Minibinder mutations against a PemK/MazF family toxin

The target was a type II toxin-antitoxin system PemK/MazF family toxin from Cyanophyceae.

Target sequence: MSEMIKFLSYGDIVLVALPSNQPQGHEQEGKKPAIIVGIPKGVTRYPLILLAPLTSKIGKWALENPLMYPKLSPRVDALPQESVVLLDQIRAVDVKRVISYLGSLTSNEYELIQNGLSKIFNINGA

Starting binder sequence: SYEEDKILAKLLVQKMHGQHKKIVREFEKENGRKVTREEKKELLEEYLDKHAAVFAEVKQYIGEDDILDKIMAD

Predicted structure:
Amino acid sequence: MSEMIKFLSYGDIVLVALPSNQPQGHEQEGKKPAIIVGIPKGVTRYPLILLAPLTSKIGKWALENPLMYPKLSPRVDALPQESVVLLDQIRAVDVKRVISYLGSLTSNEYELIQNGLSKIFNINGA
Amino acid sequence: SYEEDKILAKLLVQKMHGQHKKIVREFEKENGRKVTREEKKELLEEYLDKHAAVFAEVKQYIGEDDILDKIMAD
């Protein structure tokens, strides 16, 4: 596998073009900021990554479930508004759907995402 | 494919640019002054040397001068 995809990191913030779905449901579509939450390792068949989209449309649903919807403060280099990460919207995309690099989360910010991911994927059980 | 790899290379140049900006900001904070153009370039060269393997691959799709010009533009 090329060195290039390995240069992407967990916690990178990117603008991505999410495909439309048929039938339509509640999945996010269109140009959205997103967090890289998975980068397949080793030799892979296709250059895919796992993303969780962001939204600045924050309601009580996010505030009452911060494990699934971690909140991110505004940042000069990436996100001008307070946002939540939609960990229930994780999806695989081809890297060609990534439009631009916006910035990267700190380790502390990404730890919130790791905690939610552990629960969604039932890692470390108990 | 070549076109998919070129898209990824362009994305990585954007990331290199953002990381270099962060390095420059930290240098300026540490030294209490604006970076000179020479210092900005030295910091970029040091950064790219630390990431020589990925930089070598990116150069297959985007010329080195174009990469340096884009990152140094700000």
């Amino acid at each position: 596998m090329s060195e290039m995809i390995k240069f992407l990191s967990y916690g990178d913030i990117v603008l991505v073009a999410l495909p439309s779905n048929q039938p339509q449901g509640h999945e996010q579509e269109g140009k959205k900021p997103a967090i890289i939450v998975g980068i397949p390792k080793g030799v892979t068949r296709y250059p895919l990554i796992l993303l969780a989209p962001l939204t600045s449309k924050i309601g009580k649903w996010a505030l009452e479930n911060p494990l699934m919807y971690p909140k991110l403060s505004p940042r000069v280099d990436a996100l001008p508004q307070e946002s939540v990460v939609l960990l229930d919207q994780i999806r695989a995309v081809d890297v060609k759907r990534v439009i631009s690099y916006l910035g990267s989360l700190t380790s502390n910010e990404y730890e919130l995402i790791q905690n939610g991911l552990s629960k969604i994927f039932n890692i470390n059980g108990a | 494919s070549y076109e998919e790899d070129k898209i990824l290379a362009k994305l990585l140049v954007q990331k290199m640019h953002g990381q270099h900006k962060k390095i420059v900001r930290e240098f300026e904070k540490e030294n209490g002054r604006k970076v000179t153009r020479e210092e900005k370039k030295e910091l970029l060269e040091e950064y790219l040397d630390k990431h020589a393997a990925v930089f070598a691959e990116v150069k297959q799709y985007i010329g080195e001068d174009d990469i340096l010009d884009k990152i140094m533009a700000d």

Every structure and every effect on binding reported here came from computation, and none was measured in an experiment.

Design 1. V58M changed a valine in the binder's second helix that rested against target M4. The model expected binding to rise. The new methionine still met M4, and binder D5 and E57 gained contact with target M1. The longer, flexible side chain may have helped the target's N-terminus settle against the binder. V58M was carried forward.

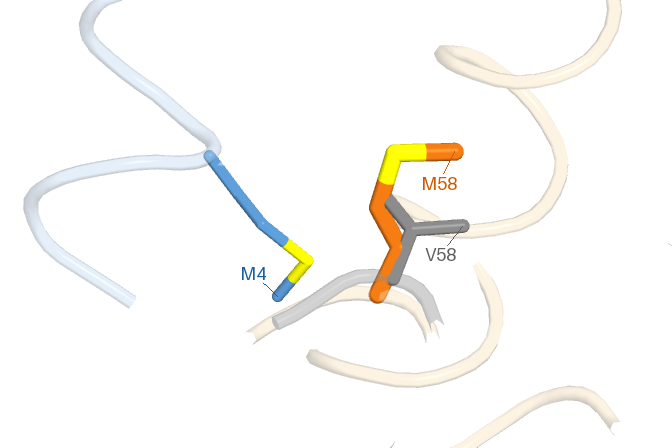
V58M beside target M4, with the old side chain in gray, the new one in orange and the target in blue. Throughout, dashed lines are the polar contacts of just the one model drawn; the text counts only contacts that most of the models share.

Design 2. E26K reversed the charge at a first-helix position with no lasting target contact. Predicted recognition of the target was intact, about level with the best design so far. The lysine found no steady partner either, which probably explained the tolerance, although binder D5 lost its contact with target M1 and binder E57 its hydrogen bond to that residue's backbone. E26K was not kept.

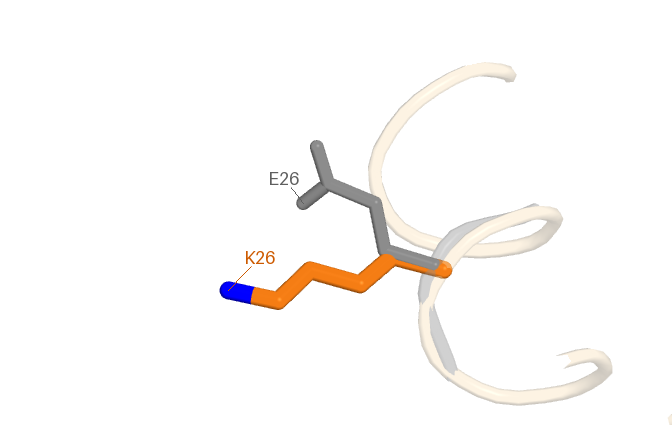
E26K, with no target residue near enough to draw.

Design 3. L8F replaced a first-helix leucine that touched target M4 and I5. The modelled strength of binding persisted at about the same level. The ring kept those neighbours and also reached target M1, L8 and V95, while binder Q14 lost contact with target S100. The gain and loss may have offset each other, and V58M alone remained the best design so far.

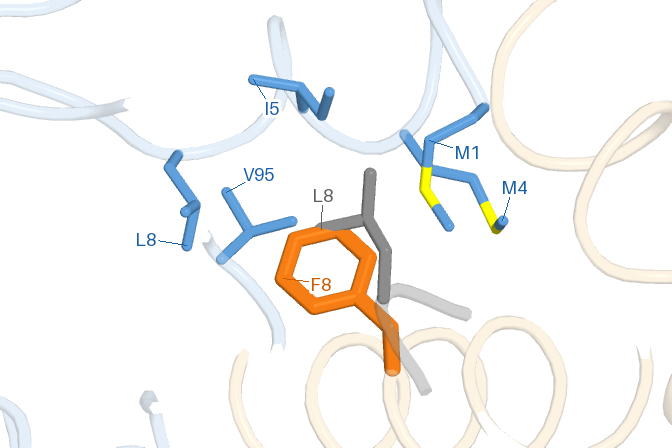
L8F among target M1, M4, I5, L8 and V95.

Design 4. L12R put a charge where a first-helix leucine had nestled against target M4, F7 and L8. The model expected binding to fall. The arginine retained only F7, and the binder shifted on the target, rearranging the contacts of binder E4, L8 and L11. This hydrophobic patch probably accommodated a long, charged side chain poorly. The mutation was dropped.

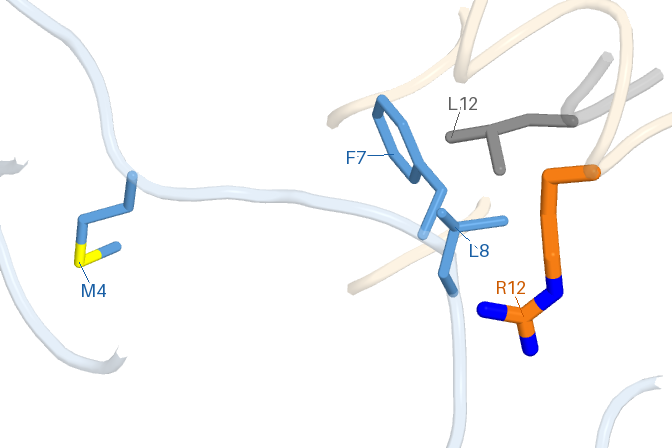
L12R beside target M4, F7 and L8.

Design 5. L8F/G18S changed the leucine next to target M4 and I5, along with a first-helix glycine that had no stable contact. In this variant, predicted recognition of the target was better. Binder F8 covered the same patch as in design 3, binder S18 touched target Y101, and binder L12 lost target L8. Since L8F alone had been neutral, the serine likely made the difference, through its contact or by steadying the helix, though whether it needed F8 was untested. Both mutations joined V58M in the best design so far.

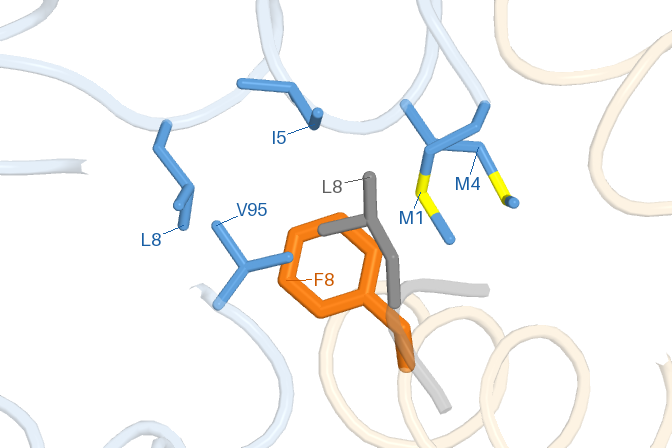
L8F in the double mutant, with target M1, M4, I5, L8 and V95.

Design 6. L11H altered a first-helix leucine lying against target V98, S100 and Y101, along a strand and its adjoining loop. The computed strength of binding shrank. The histidine touched target I99 and S100 and hydrogen-bonded to the I99 backbone, but lost V98 and Y101. The new bond may not have repaid the cost of fitting a bulky polar ring there. L11H was set aside.

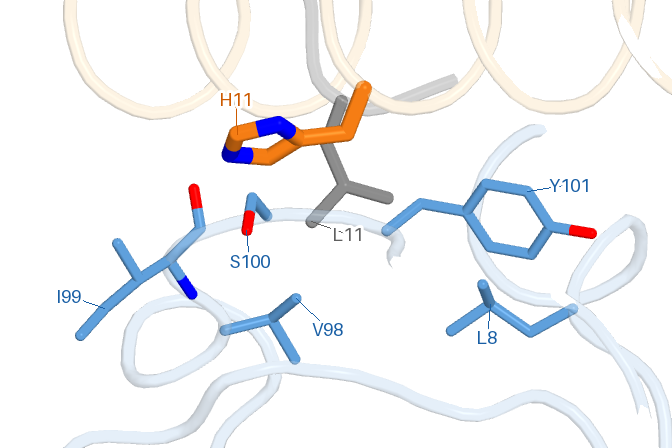
L11H with target L8, V98, I99, S100 and Y101.

Design 7. K22N replaced a first-helix lysine that only grazed target S104. The model expected binding to hold. The asparagine made no persistent contact, suggesting that this peripheral position contributed little. The best design so far was unchanged.

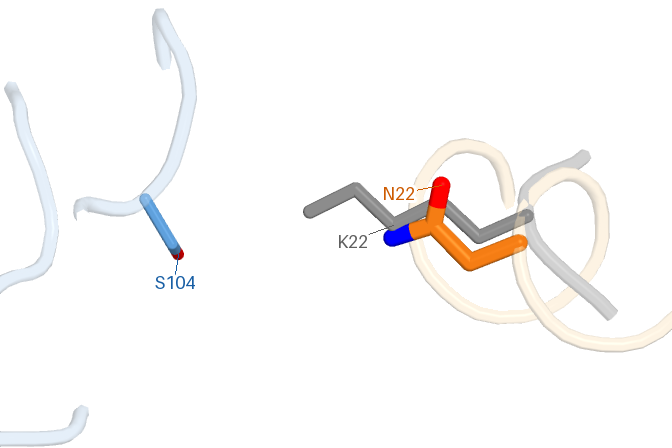
K22N near target S104.

Design 8. K15E/Y47L altered both helices. In the first, binder K15 had formed a salt bridge with target D12, hydrogen-bonded to target S9 and the backbone of target F7, and lain against F7 and Y101. In the second, binder Y47 had merely brushed F7. Predicted recognition was far poorer, and the binder could not be placed reliably. A glutamate near D12 would plausibly be repelled, but the two mutations were not separated. Neither was kept.

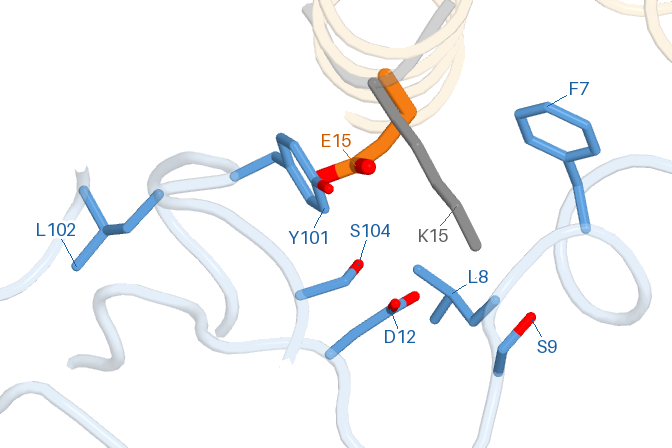
K15E overlaid on the earlier design's pose, with target residues including F7, S9, D12 and Y101.

Design 9. F8D/K15N replaced the ring covering target M1, M4, I5, L8 and V95 and the lysine paired with target D12. The predicted strength of binding shrank sharply, and no dependable bound arrangement emerged. An acid in a hydrophobic patch and the loss of the salt bridge could each have contributed. The pair was discarded.

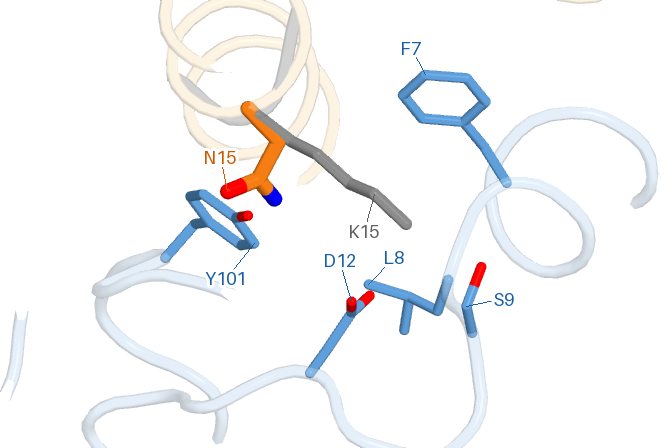
K15N overlaid on the earlier design's pose, with target F7, L8, S9, D12 and Y101.

Design 10. K15M/A53E changed the lysine bonded to target F7, S9 and D12 and a second-helix alanine touching target E3. The model expected binding to fall steeply and gave no trustworthy placement. Methionine resembles lysine's hydrocarbon stem but lacks its charged tip, and the new glutamate may also have repelled E3. Neither mutation went forward.

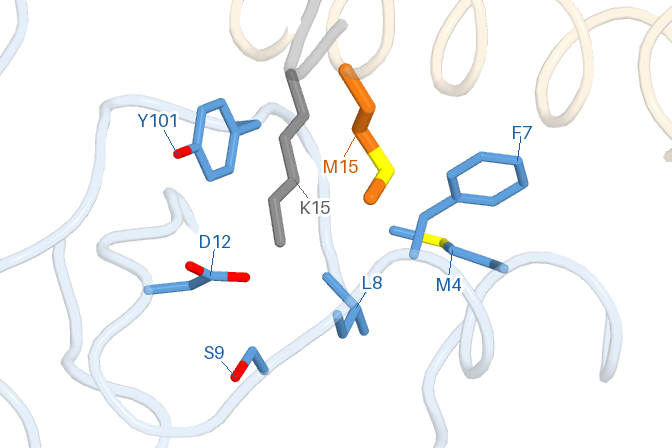
K15M with target M4, F7, L8, S9, D12 and Y101.

Design 11. K15Q/E57Y replaced the same lysine and a second-helix glutamate that hydrogen-bonded to the target backbone from M1 through M4. Modelled recognition was much poorer, leaving the binder's position uncertain. Glutamine could not supply a salt bridge, and tyrosine probably could not cap the start of the target's helix as a carboxylate can. Their separate costs were unknown, and both were dropped.

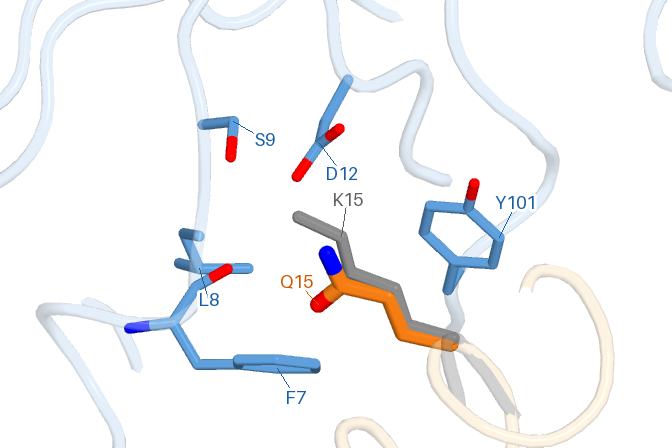
K15Q overlaid on the earlier design's pose, with target F7, L8, S9, D12 and Y101.

Design 12. L11A shortened the leucine that met target V98, S100 and Y101. The predicted strength of binding grew. The alanine touched only S100, but binder I7 now reached target I99 and binder F8 reached target V98. Taken with L11H, this suggested that a small side chain let the helix sit closer to the target's strand. L11A was added to the best design so far.

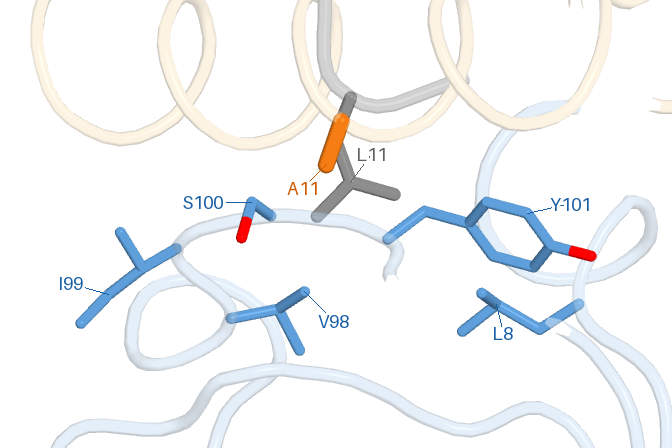
L11A with target L8, V98, I99, S100 and Y101.

Design 13. D5P replaced an aspartate near the start of the first helix that touched target M1. The model expected binding to hold. The proline kept that contact, and binder E57 gained a hydrogen bond to the backbone of target S2, while binder E4 lost its salt bridge to target K96. Proline may have been tolerated because it lay so early in the helix. It was not retained.

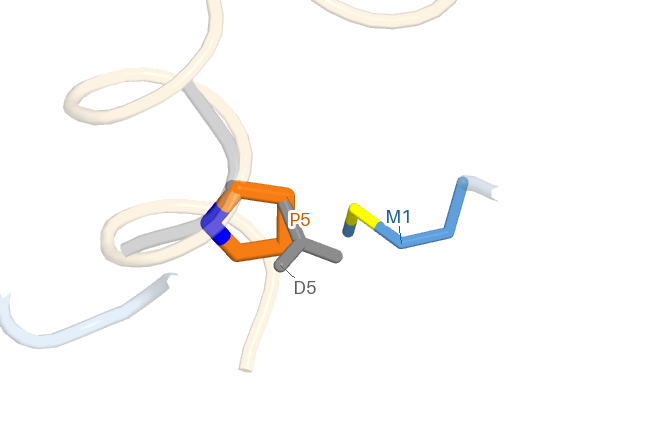
D5P beside target M1.

Design 14. F8H/Q14N changed the ring contacting target M1, M4, I5, L8, V95 and V98, plus a first-helix glutamine that touched target S100 and Y101 and hydrogen-bonded to the Y101 backbone. Predicted recognition was far poorer. The histidine bonded to the M4 backbone but touched only M4 and L8, and the asparagine met Y101 without the hydrogen bond. Binder E57 also lost its bond to M4. Reduced hydrophobic coverage and a shorter reach may both have mattered. The pair was rejected.

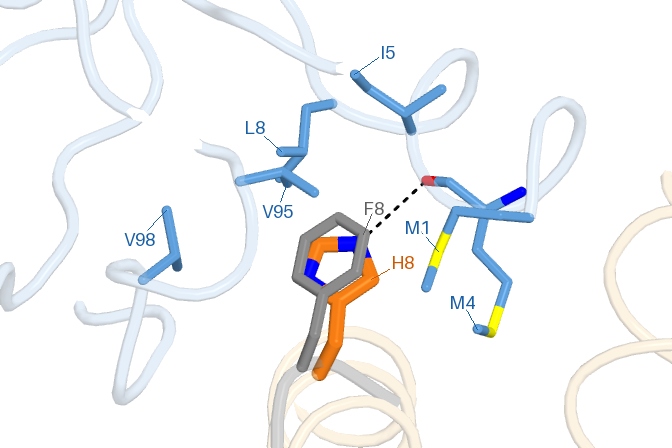
F8H among target M1, M4, I5, L8, V95 and V98.

Design 15. K15E/V54I reversed the charge facing target D12 and enlarged a second-helix valine set against target E3, M4 and F7. The computed strength of binding shrank greatly, with no reliable pose. The resemblance to design 8 pointed toward the shared K15E, although V54I was never tried alone. Neither was kept.

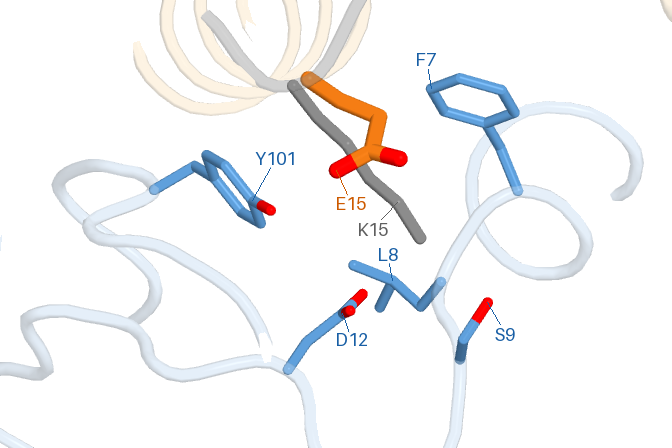
K15E overlaid on the earlier design's pose, with target F7, L8, S9, D12 and Y101.

Design 16. A53G removed the methyl group that touched target E3. The model expected binding to stay about the same. The glycine scarcely reached E3, so that contact appeared dispensable. The best design so far kept its alanine.

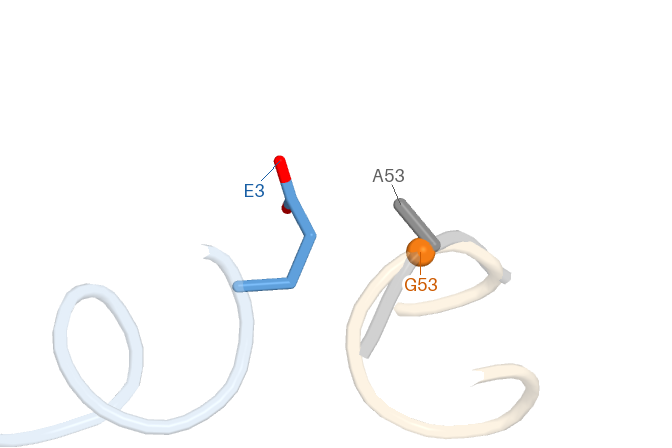
A53G near target E3.

Design 17. K15L changed only the lysine that engaged target F7, S9, D12 and Y101. Predicted recognition of the target was far poorer. The leucine still lay against F7 and Y101, but the salt bridge and hydrogen bonds were gone. This implied that packing could not substitute for the charged amine, and that losing it could have sufficed to explain the earlier K15 double mutants. K15L was dropped.

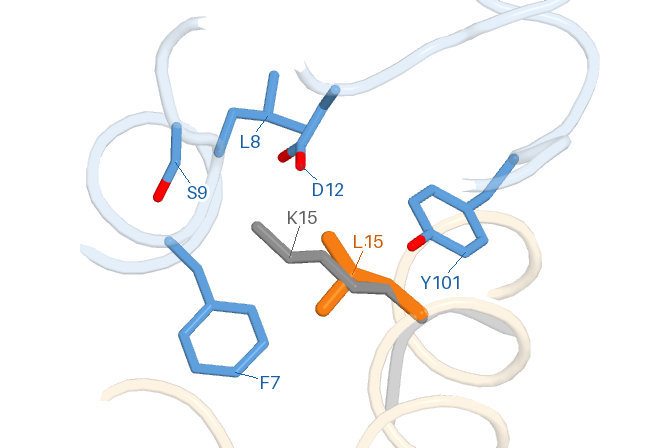
K15L with target F7, L8, S9, D12 and Y101.

The best design overall was design 12, carrying L8F/L11A/G18S/V58M. It was predicted to bind far better than the starting binder, with a confidently modelled interface.

Final binder sequence: SYEEDKIFAKALVQKMHSQHKKIVREFEKENGRKVTREEKKELLEEYLDKHAAVFAEMKQYIGEDDILDKIMAD

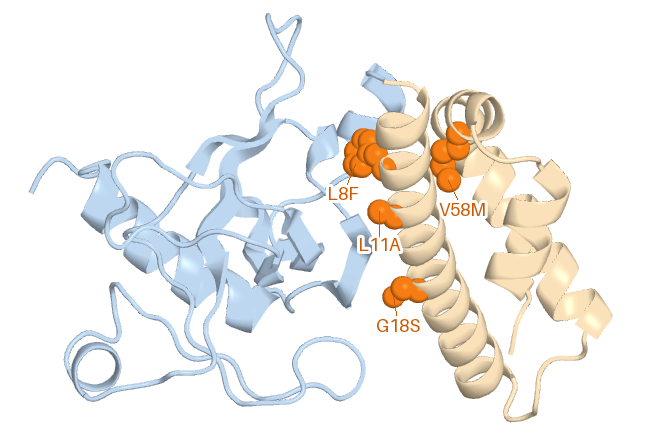
The final complex, with the target in pale blue, the binder in pale orange and the side chains that differ from the start as orange spheres.

The predictions most clearly favored lysine at binder position 15, bonding to target D12, S9 and the F7 backbone. They also favored hydrophobic cover for the target's N-terminal helix: leucine at 12 against M4 and F7, methionine at 58 against M4, and a large nonpolar residue at 8, where phenylalanine reached further than leucine but brought no gain alone. Binder M16, H51, V54 and Y61 completed this surface. Facing the target's strand, alanine was preferred at 11. Serine at 18 helped alongside F8, although its contact with target Y101 did not persist in the final model. Binder Q14 and E57 hydrogen-bonded to the target backbone and seemed worth keeping, though neither was mutated alone.

The predictions disfavored any tested replacement of K15, arginine at 12, histidine at 11 and, on the evidence of double mutants only, polar residues at 8. They were largely indifferent to the mutations tried at binder positions 5, 22, 26 and 53.